Edits to an antibody Fv against a histidine kinase

The target was a histidine kinase from Alphaproteobacteria.

Target sequence: MYVTVHIVEDDFGVSDALSILVEGMGHEAVVYPDAESFFEGEPPVSGDLVIVDLGLPGVSGAQVVRWLGEFRDPPKVIVISGQPGNRLREMLSGINPFAFLRKPLSEEELAPYL

Starting Fv sequence: VH: EVQLVQSGAEVKKPGSSVKVSCKASGYTFTEAYMHWVRQAPGQGLEWIGEILPGVGYVKYNQKFKDRATLTVDKSTSTAYMELSSLRSEDTAVYYCARILFREPPRRLDVWGQGTLVTVSS VL: DIQMTQSPSSVSASVGDRVTITCKASQSIGNYLAWYQQKPGKSPKLLIYKTGNLASGVPSRFSDSGSGTDFTLTISSLQPEDFATYFCQQTSSSPFTFGGGTKVEIK

Backbone model:
């Protein structure tokens, strides 16, 4: 069964690689270059996954994750980042994602969540 | 019961500003966009912009981008629309309306009662 | 901006008549179209959203159809409470523009 994976990532190389990876695993991918585009897109439905880069321009990834977590039935959110671990802990303060993964990602790292 | 209650009618002079409030109740304020729409007397509806409470997301109709400001106060569940440099053509009823981000999406299902703003020279 | 052209601008009809209102978009909007009813002195009321989805509490005599650029609202048997002005709105991309309206008047 296919689900839609919503990818919020401003780095084209990263988002393109993630799209190829997600689609290669049999799922649909929708890419948003920023949070604002995600807000304007078709919202995630039950069972969908949201992958959010913390380092977004404009509205930050942390703000997106926190906002999504305020919903009555929040979607599953995976946070991705290229930041070092100590910085990552600070950036994750006050948010509770389903998982967090460091870039670059591999199929092995993403597969348990799909 | 979901309700949007707007501030009362205003009479303004050209060149001044107006700030219309829209107090929301009966739903989680951060789960929905607040849209602003106006209607000149005897005319159709014109979309001004949208704001998503709790995040820094605001989008304006380009026609209004230099004069309109949308804000919210999450603690009072109130949205605001400010329009500056008023002209007689800005005479209209101003509506707030909500649209849920999630199910069902992309519909203005609850509207405020409207606020008449009259700009007279 | 996506321009919405609504026709007719008015229609005179009797109770029981079938009324059809059209709305055309200047570019494809998929099925992202909503219909509203507005009575004098009142705020608009949502009838149909995302083409084919009847809003809660809206009578089944209201229906719509269309996709892409051409859309139709149908009232299958006009009732006294249906005399109002009707607007379409594209909800595909901002600015979320409205049609000019169709006033449905009693004959």
């Amino acid at each position: 069964m296919y689900v839609t994976v919503h990818i919020v990532e401003d780095d084209f190389g990263v988002s393109d690689a993630l799209s190829i990876l997600v689609e290669g695993m049999g799922h649909e991918a929708v890419v948003y270059p920023d949070a604002e585009s995600f807000f304007e897109g078709e919202p995630p439905v039950s069972g969908d996954l949201v992958i959010v880069d913390l380092g977004l321009p404009g509205v930050s990834g942390a703000q997106v994750v926190r906002w999504l977590g305020e919903f009555r039935d929040p979607p599953k959110v995976i946070v991705i980042s290229g930041q070092p671990g100590n910085r990552l802990r600070e950036m994750l303060s006050g948010i509770n994602p389903f998982a967090f993964l460091r870039k670059p990602l591999s199929e092995e790292e993403l597969a348990p969540y799909l | 019961e979901v309700q949007l209650v707007q501030s009362g009618a205003e009479v303004k002079k050209p060149g001044s500003s107006v700030k219309v409030s829209c107090k929301a109740s009966g739903y989680t304020f951060t789960e929905a966009y607040m849209h602003w729409v106006r209607q000149a007397p005897g005319q159709g509806l014109e979309w001004i912009g949208e704001i998503l409470p709790g995040v820094g997301y605001v989008k304006y109709n380009q026609k209004f981008k230099d004069r309109a400001t949308l804000t919210v106060d999450k603690s009072t569940s109130t949205a605001y629309m400010e329009l500056s440099s008023l002209r007689s053509e800005d005479t209209a009823v101003y509506y707030c309306a909500r649209i849920l981000f999630r199910e069902p999406p992309r519909r203005l299902d609850v509207w405020g009662q409207g606020t008449l703003v009259t700009v007279s020279s | 901006d996506i321009q919405m052209t609504q026709s007719p601008s008015s229609v005179s009809a009797s109770v029981g008549d079938r009324v059809t209102i059209t709305c055309k978009a200047s570019q494809s909007i998929g099925n992202y179209l909503a219909w509203y009813q507005q009575k004098p002195g009142k705020s608009p009321k949502l009838l149909i959203y995302k083409t084919g989805n009847l809003a809660s509490g809206v009578p089944s005599r209201f229906s719509d159809s269309g996709s892409g650029t051409d859309f139709t609202l149908t009232i299958s048997s006009l009732q006294p409470e249906d005399f109002a002005t009707y607007f379409c709105q594209q909800t595909s991309s901002s600015p979320f523009t409205f049609g000019g309206g169709t006033k449905v008047e009693i004959k």

All structures were computed rather than measured, as was each verdict on whether an edit strengthened, weakened or maintained binding.

1. The first mutant was H:R102L + L:T51G (H: and L: mark the binder's heavy and light chains, target residues have no prefix, and each chain is numbered sequentially). H:R102, in CDR-H3, lay against F71 and hydrogen-bonded to the backbone of D73, while L:T51, in CDR-L2, had no lasting contact with the target. Predicted affinity was higher, and the mutant became the running best. The leucine gave up the hydrogen bond but touched both P44 and F71, and L:G51 stayed off the target. Elsewhere, H:R106 gained hydrogen bonds to the backbone of F39 and G41, and H:E50 no longer sat near the like-charged E40. Leucine probably suited the nonpolar rings of P44 and F71, although neither edit was tested alone.

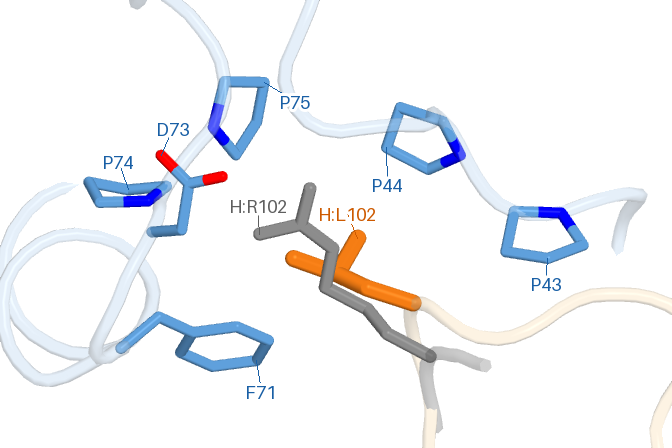
H:R102L is shown near P43, P44, F71 and D73, with the old side chain gray, the new one orange and target residues blue. Throughout, dashed lines are the polar contacts of just the one model drawn; the discussion ignores those that don't recur across predictions.

2. H:Y57F + H:L102Y altered two loops. H:Y57, in CDR-H2, rested on E36, F39 and E40 and hydrogen-bonded to E40; H:L102 touched P44 and F71. The pair was predicted to be very harmful and was dropped. No reliable model of the complex emerged. Phenylalanine lacks the hydroxyl that can bond to E40, and tyrosine may have been too bulky at H:102, so either edit could have been responsible.

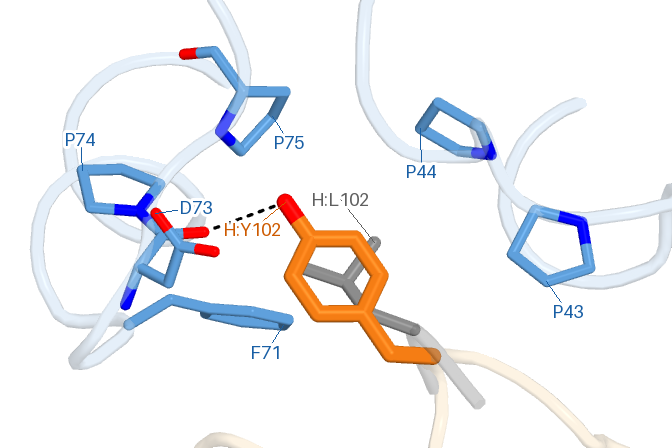
H:L102Y is shown with target residues including P43, P44 and F71.

3. H:T30S + H:Y57W replaced the same tyrosine together with H:T30 of CDR-H1, which hydrogen-bonded to E70 and, through its own backbone, to W67. Predicted affinity was much lower, so the running best stood. The binding geometry was too uncertain to interpret. Tryptophan can donate a hydrogen bond, but its larger ring holds the donor in a different place, perhaps out of reach of E40. A cost from the serine could not be excluded.

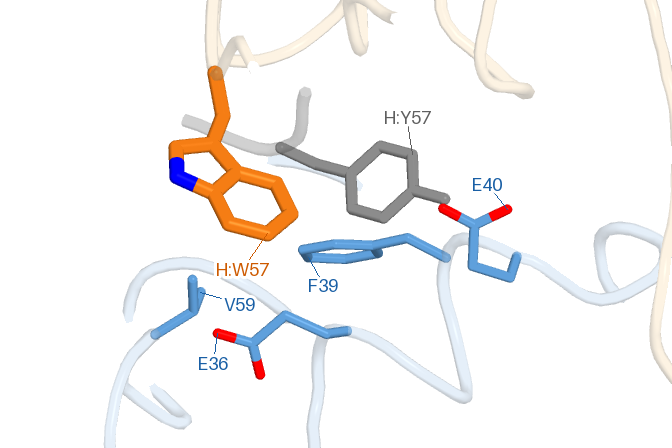
H:Y57W is shown beside E36, F39, E40 and V59.

4. H:V55L + H:Y57L placed two leucines in CDR-H2, where H:V55 had leaned on F39 and W67 and H:Y57 had bonded to E40. This mutant was discarded because its predicted affinity was far lower. It could not be placed on the target with confidence. Leucine offers neither a flat ring nor a hydroxyl, a plausible loss at H:57, though the longer side chain at H:55 may also have mattered.

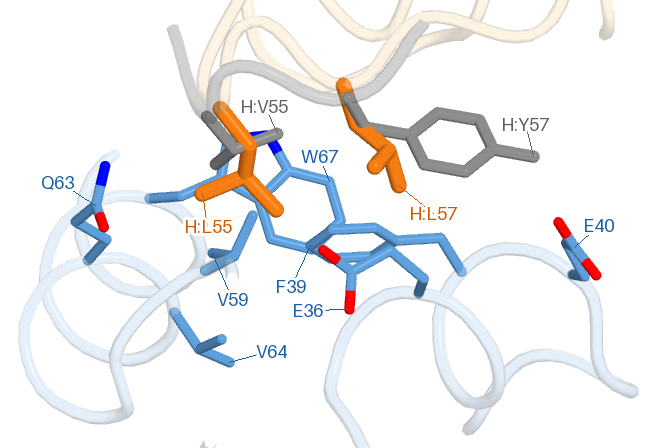
H:V55L + H:Y57L is laid onto the earlier design's pose, near E36, F39, E40, Q63 and W67.

5. H:P53V was a single edit to a CDR-H2 proline that only grazed W67. It was predicted to be very helpful and entered the running best. The valine made no persistent target contact, and E70 lost both its hydrogen bond with H:T30 and a salt bridge with H:K74. The contacts therefore did not explain the gain. Proline restricts the backbone, so its removal may have let the loop settle more comfortably.

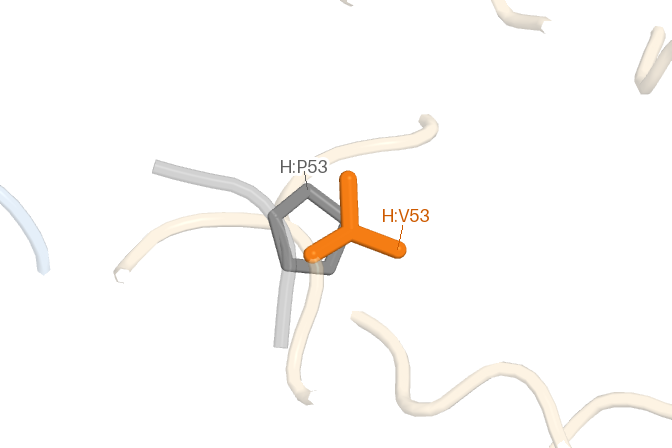
H:P53V is shown with no target residue close enough to be drawn.

6. H:Y57F + L:K50N changed the partners of two target glutamates: H:Y57 hydrogen-bonded to E40, and L:K50, in CDR-L2, formed a salt bridge with E42. Predicted affinity fell sharply, and neither edit was kept. The phenylalanine still lay on E36 and F39 but no longer engaged E40, the asparagine made no stable contact, and H:R106 lost its bond to G41. Withdrawing two polar partners from this acidic stretch was the likely cause, in unknown proportions.

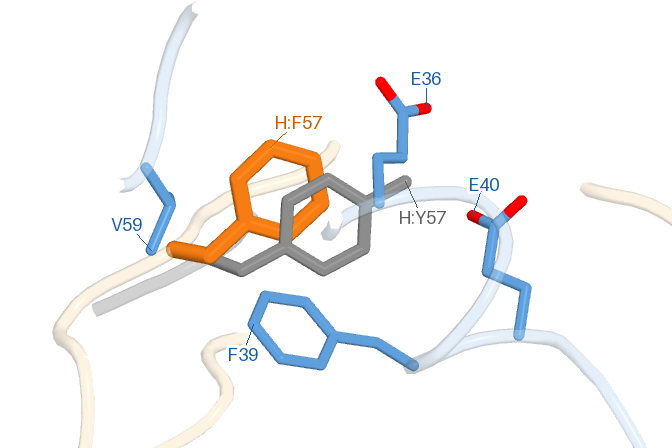
H:Y57F is shown with E36, F39, E40 and V59.

7. H:V55I + H:F101W enlarged two nonpolar residues. H:V55 touched F39 and W67, with a hydrogen bond from its backbone to Q63, and H:F101, in CDR-H3, sat among F38, F39, W67 and F71. The pair was predicted to be harmless but no real help, and the running best was unchanged. The isoleucine contacted F39, V59, Q63 and W67 without the backbone bond. The tryptophan added P43, P44 and L68 and hydrogen-bonded to the F39 backbone, while H:Y57 ceased to pack against E40. Gains and losses may have cancelled; a longer set of contacts did not by itself mean higher predicted affinity.

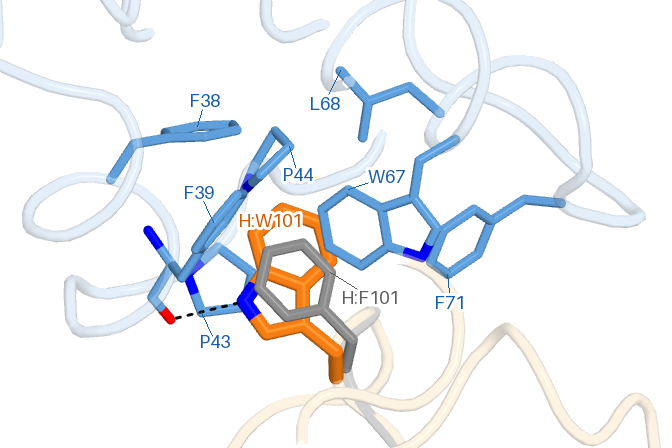
H:F101W is shown among F38, F39, P43, P44, W67, L68 and F71.

8. H:F101W + H:P104F lay wholly in CDR-H3. H:F101 occupied the same aromatic cluster as before, and H:P104 touched P43 and V45. Predicted affinity was higher, and both edits were carried forward. The tryptophan again reached P43, P44 and L68 and bonded to the F39 backbone, while H:F104 lay along G41, E42 and P43. This broader coverage apparently outweighed the loss of hydrogen bonds from H:R106 to F39 and G41 and from L:Y32 to E42. Since the tryptophan had brought no net gain in mutant 7, the credit stayed with the pair.

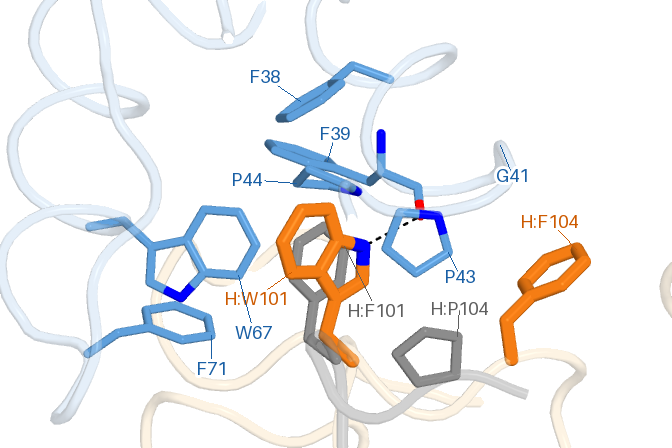
H:F101W + H:P104F is shown against F38, F39, G41, P43, P44, W67 and F71.

9. H:W101M changed only that tryptophan, which spanned F38, F39, P43, P44, W67, L68 and F71. The edit was predicted to be severely harmful, and the tryptophan stayed. No trustworthy pose was obtained. Methionine is nonpolar but slender and flexible, and its side chain donates no hydrogen bond, which suggested that this pocket needed a broad ring.

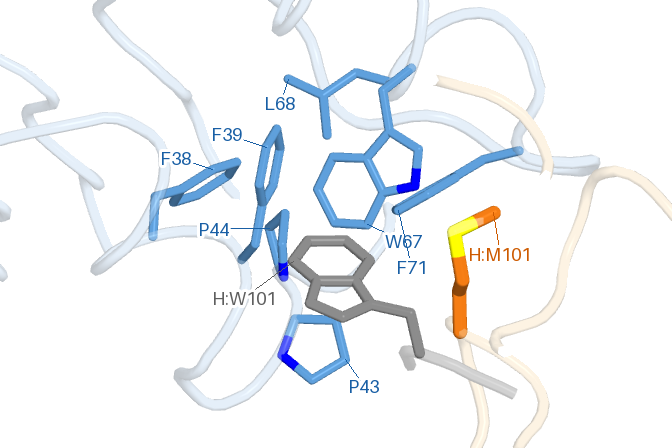
H:W101M is shown with target residues including F38, F39, W67 and F71.

10. H:Y57L + H:F104P replaced the tyrosine bonded to E40 and the phenylalanine lying on G41, E42 and P43. With much lower predicted affinity, the mutant was set aside. The leucine kept E36 and F39 but lost E40, and the proline touched only P43. H:K59 also stopped packing against E40. H:R106 gained contact with E40 and bonds to the F39 and E40 backbone, seemingly too little to compensate. The result fitted a need for tyrosine at H:57, although undoing part of mutant 8 could have contributed.

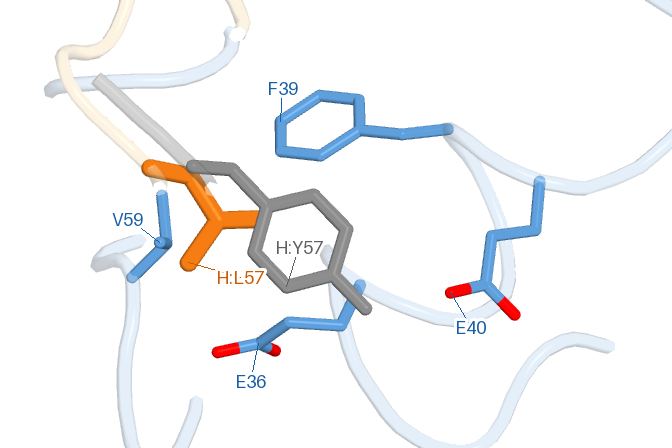
H:Y57L is shown next to E36, F39, E40 and V59.

11. H:R106H altered a CDR-H3 arginine that by now only brushed E40. Predicted affinity was lower, so the arginine was retained. The histidine made no consistent target contact; H:F104 lost G41, and L:Y32 regained its bond to E42. These small shifts gave no clear explanation. Histidine is mostly neutral, so weaker attraction to the acidic surface was one possibility, and altered support for the loop was another.

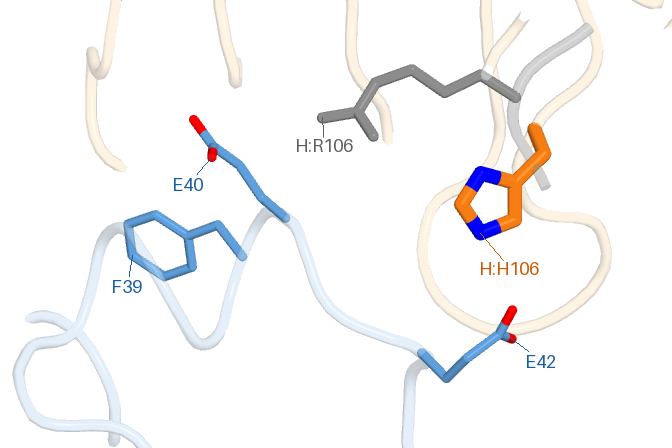
H:R106H is shown with F39, E40 and E42.

12. H:L52I + H:G54L lay in CDR-H2, where H:L52 pressed against F39 and W67 and H:G54 scarcely reached W67. The prediction was a large loss of affinity, and the running best was kept. The modelled complex was too doubtful to supply contacts. Isoleucine branches closer to the backbone than leucine, and glycine permits turns that other residues resist, so either edit might have distorted the loop.

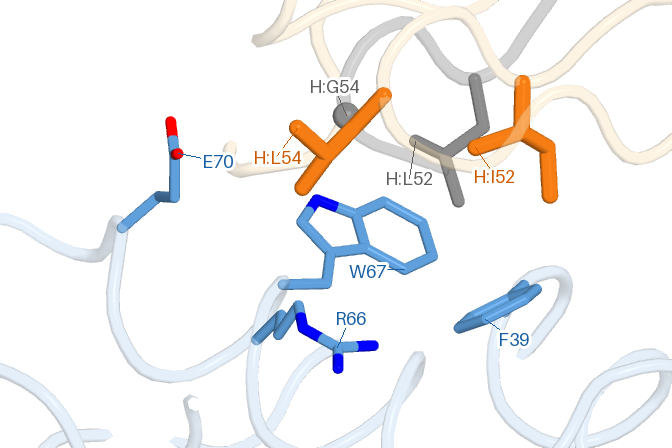
H:L52I + H:G54L is shown near F39, R66, W67 and E70.

13. H:L102D put a carboxylate in place of the leucine that touched P44 and F71. It was predicted to be strongly harmful and was not adopted. The aspartate lost both contacts and merely skimmed P43, and H:K59 no longer packed against E40. A short, charged side chain is costly to strip of water and was probably a poor match for this nonpolar patch.

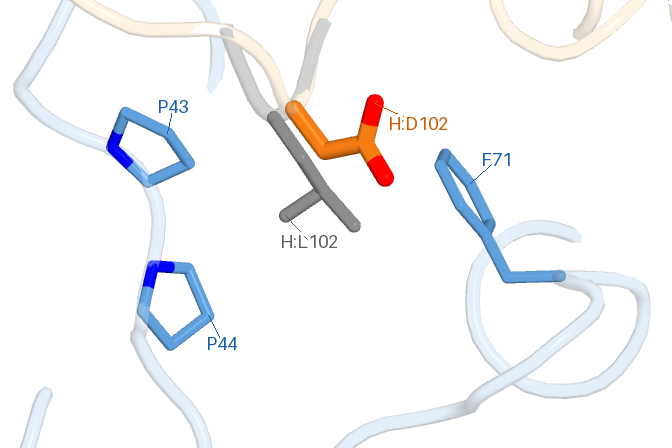
H:L102D is shown beside P43, P44 and F71.

14. H:E31F + H:R106K changed two charged residues. H:E31, in CDR-H1, lay on F71 and hydrogen-bonded to the backbone of R72, while H:R106 had only slight contact with E40. Predicted affinity was lower, and the pair was rejected. The phenylalanine touched E70 and F71 but lost the bond, and the lysine rested on E40. H:V55 gained V59, whereas packing was lost between H:K59 and E40 and between H:L102 and P44. The missing R72 bond may have mattered, or positive charge alone may not have replaced arginine at H:106.

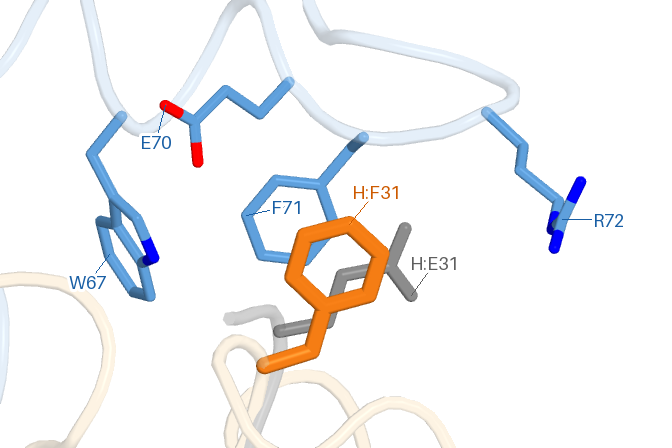
H:E31F is shown with W67, E70, F71 and R72.

The best design overall was mutant 8, carrying H:P53V + H:F101W + H:R102L + H:P104F + L:T51G. Its predicted affinity was far higher than that of the start, and its interface was modelled with confidence.

Final Fv sequence: VH: EVQLVQSGAEVKKPGSSVKVSCKASGYTFTEAYMHWVRQAPGQGLEWIGEILVGVGYVKYNQKFKDRATLTVDKSTSTAYMELSSLRSEDTAVYYCARILWLEFPRRLDVWGQGTLVTVSS VL: DIQMTQSPSSVSASVGDRVTITCKASQSIGNYLAWYQQKPGKSPKLLIYKGGNLASGVPSRFSDSGSGTDFTLTISSLQPEDFATYFCQQTSSSPFTFGGGTKVEIK

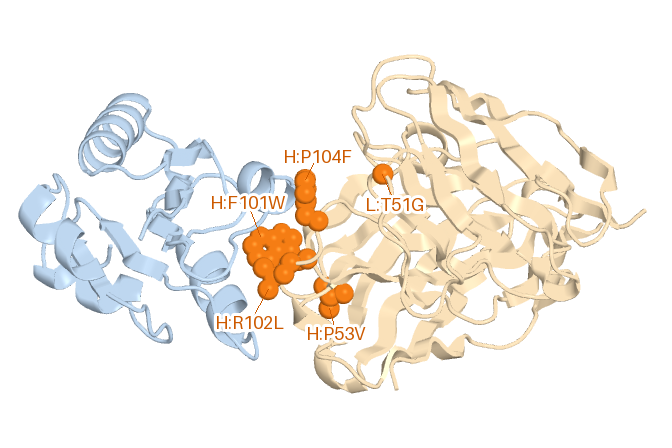
The whole final complex is shown with the target pale blue, the binder pale orange and side chains that differ from the start as orange spheres.

The predictions favored a binder that covered the nonpolar surface around F39, P44, W67 and F71. In CDR-H3, that meant a large aromatic residue at H:101 and leucine at H:102, with H:W101 and H:F104 doing best as a pair. H:L52 and H:V55 covered F39 and W67, and valine was preferred to proline at H:53 despite making no lasting contact. Polar partners completed the site: H:Y57 and H:K59 held E40, while H:Y33 and H:E31 bonded to the target backbone.

The predictions argued against methionine at H:101, aspartate at H:102 and histidine at H:106, each tested alone. Every replacement of H:Y57 came with much lower predicted affinity, though always alongside a second edit. Paired edits gave weaker grounds for also preserving H:E31, H:L52, H:G54 and L:K50.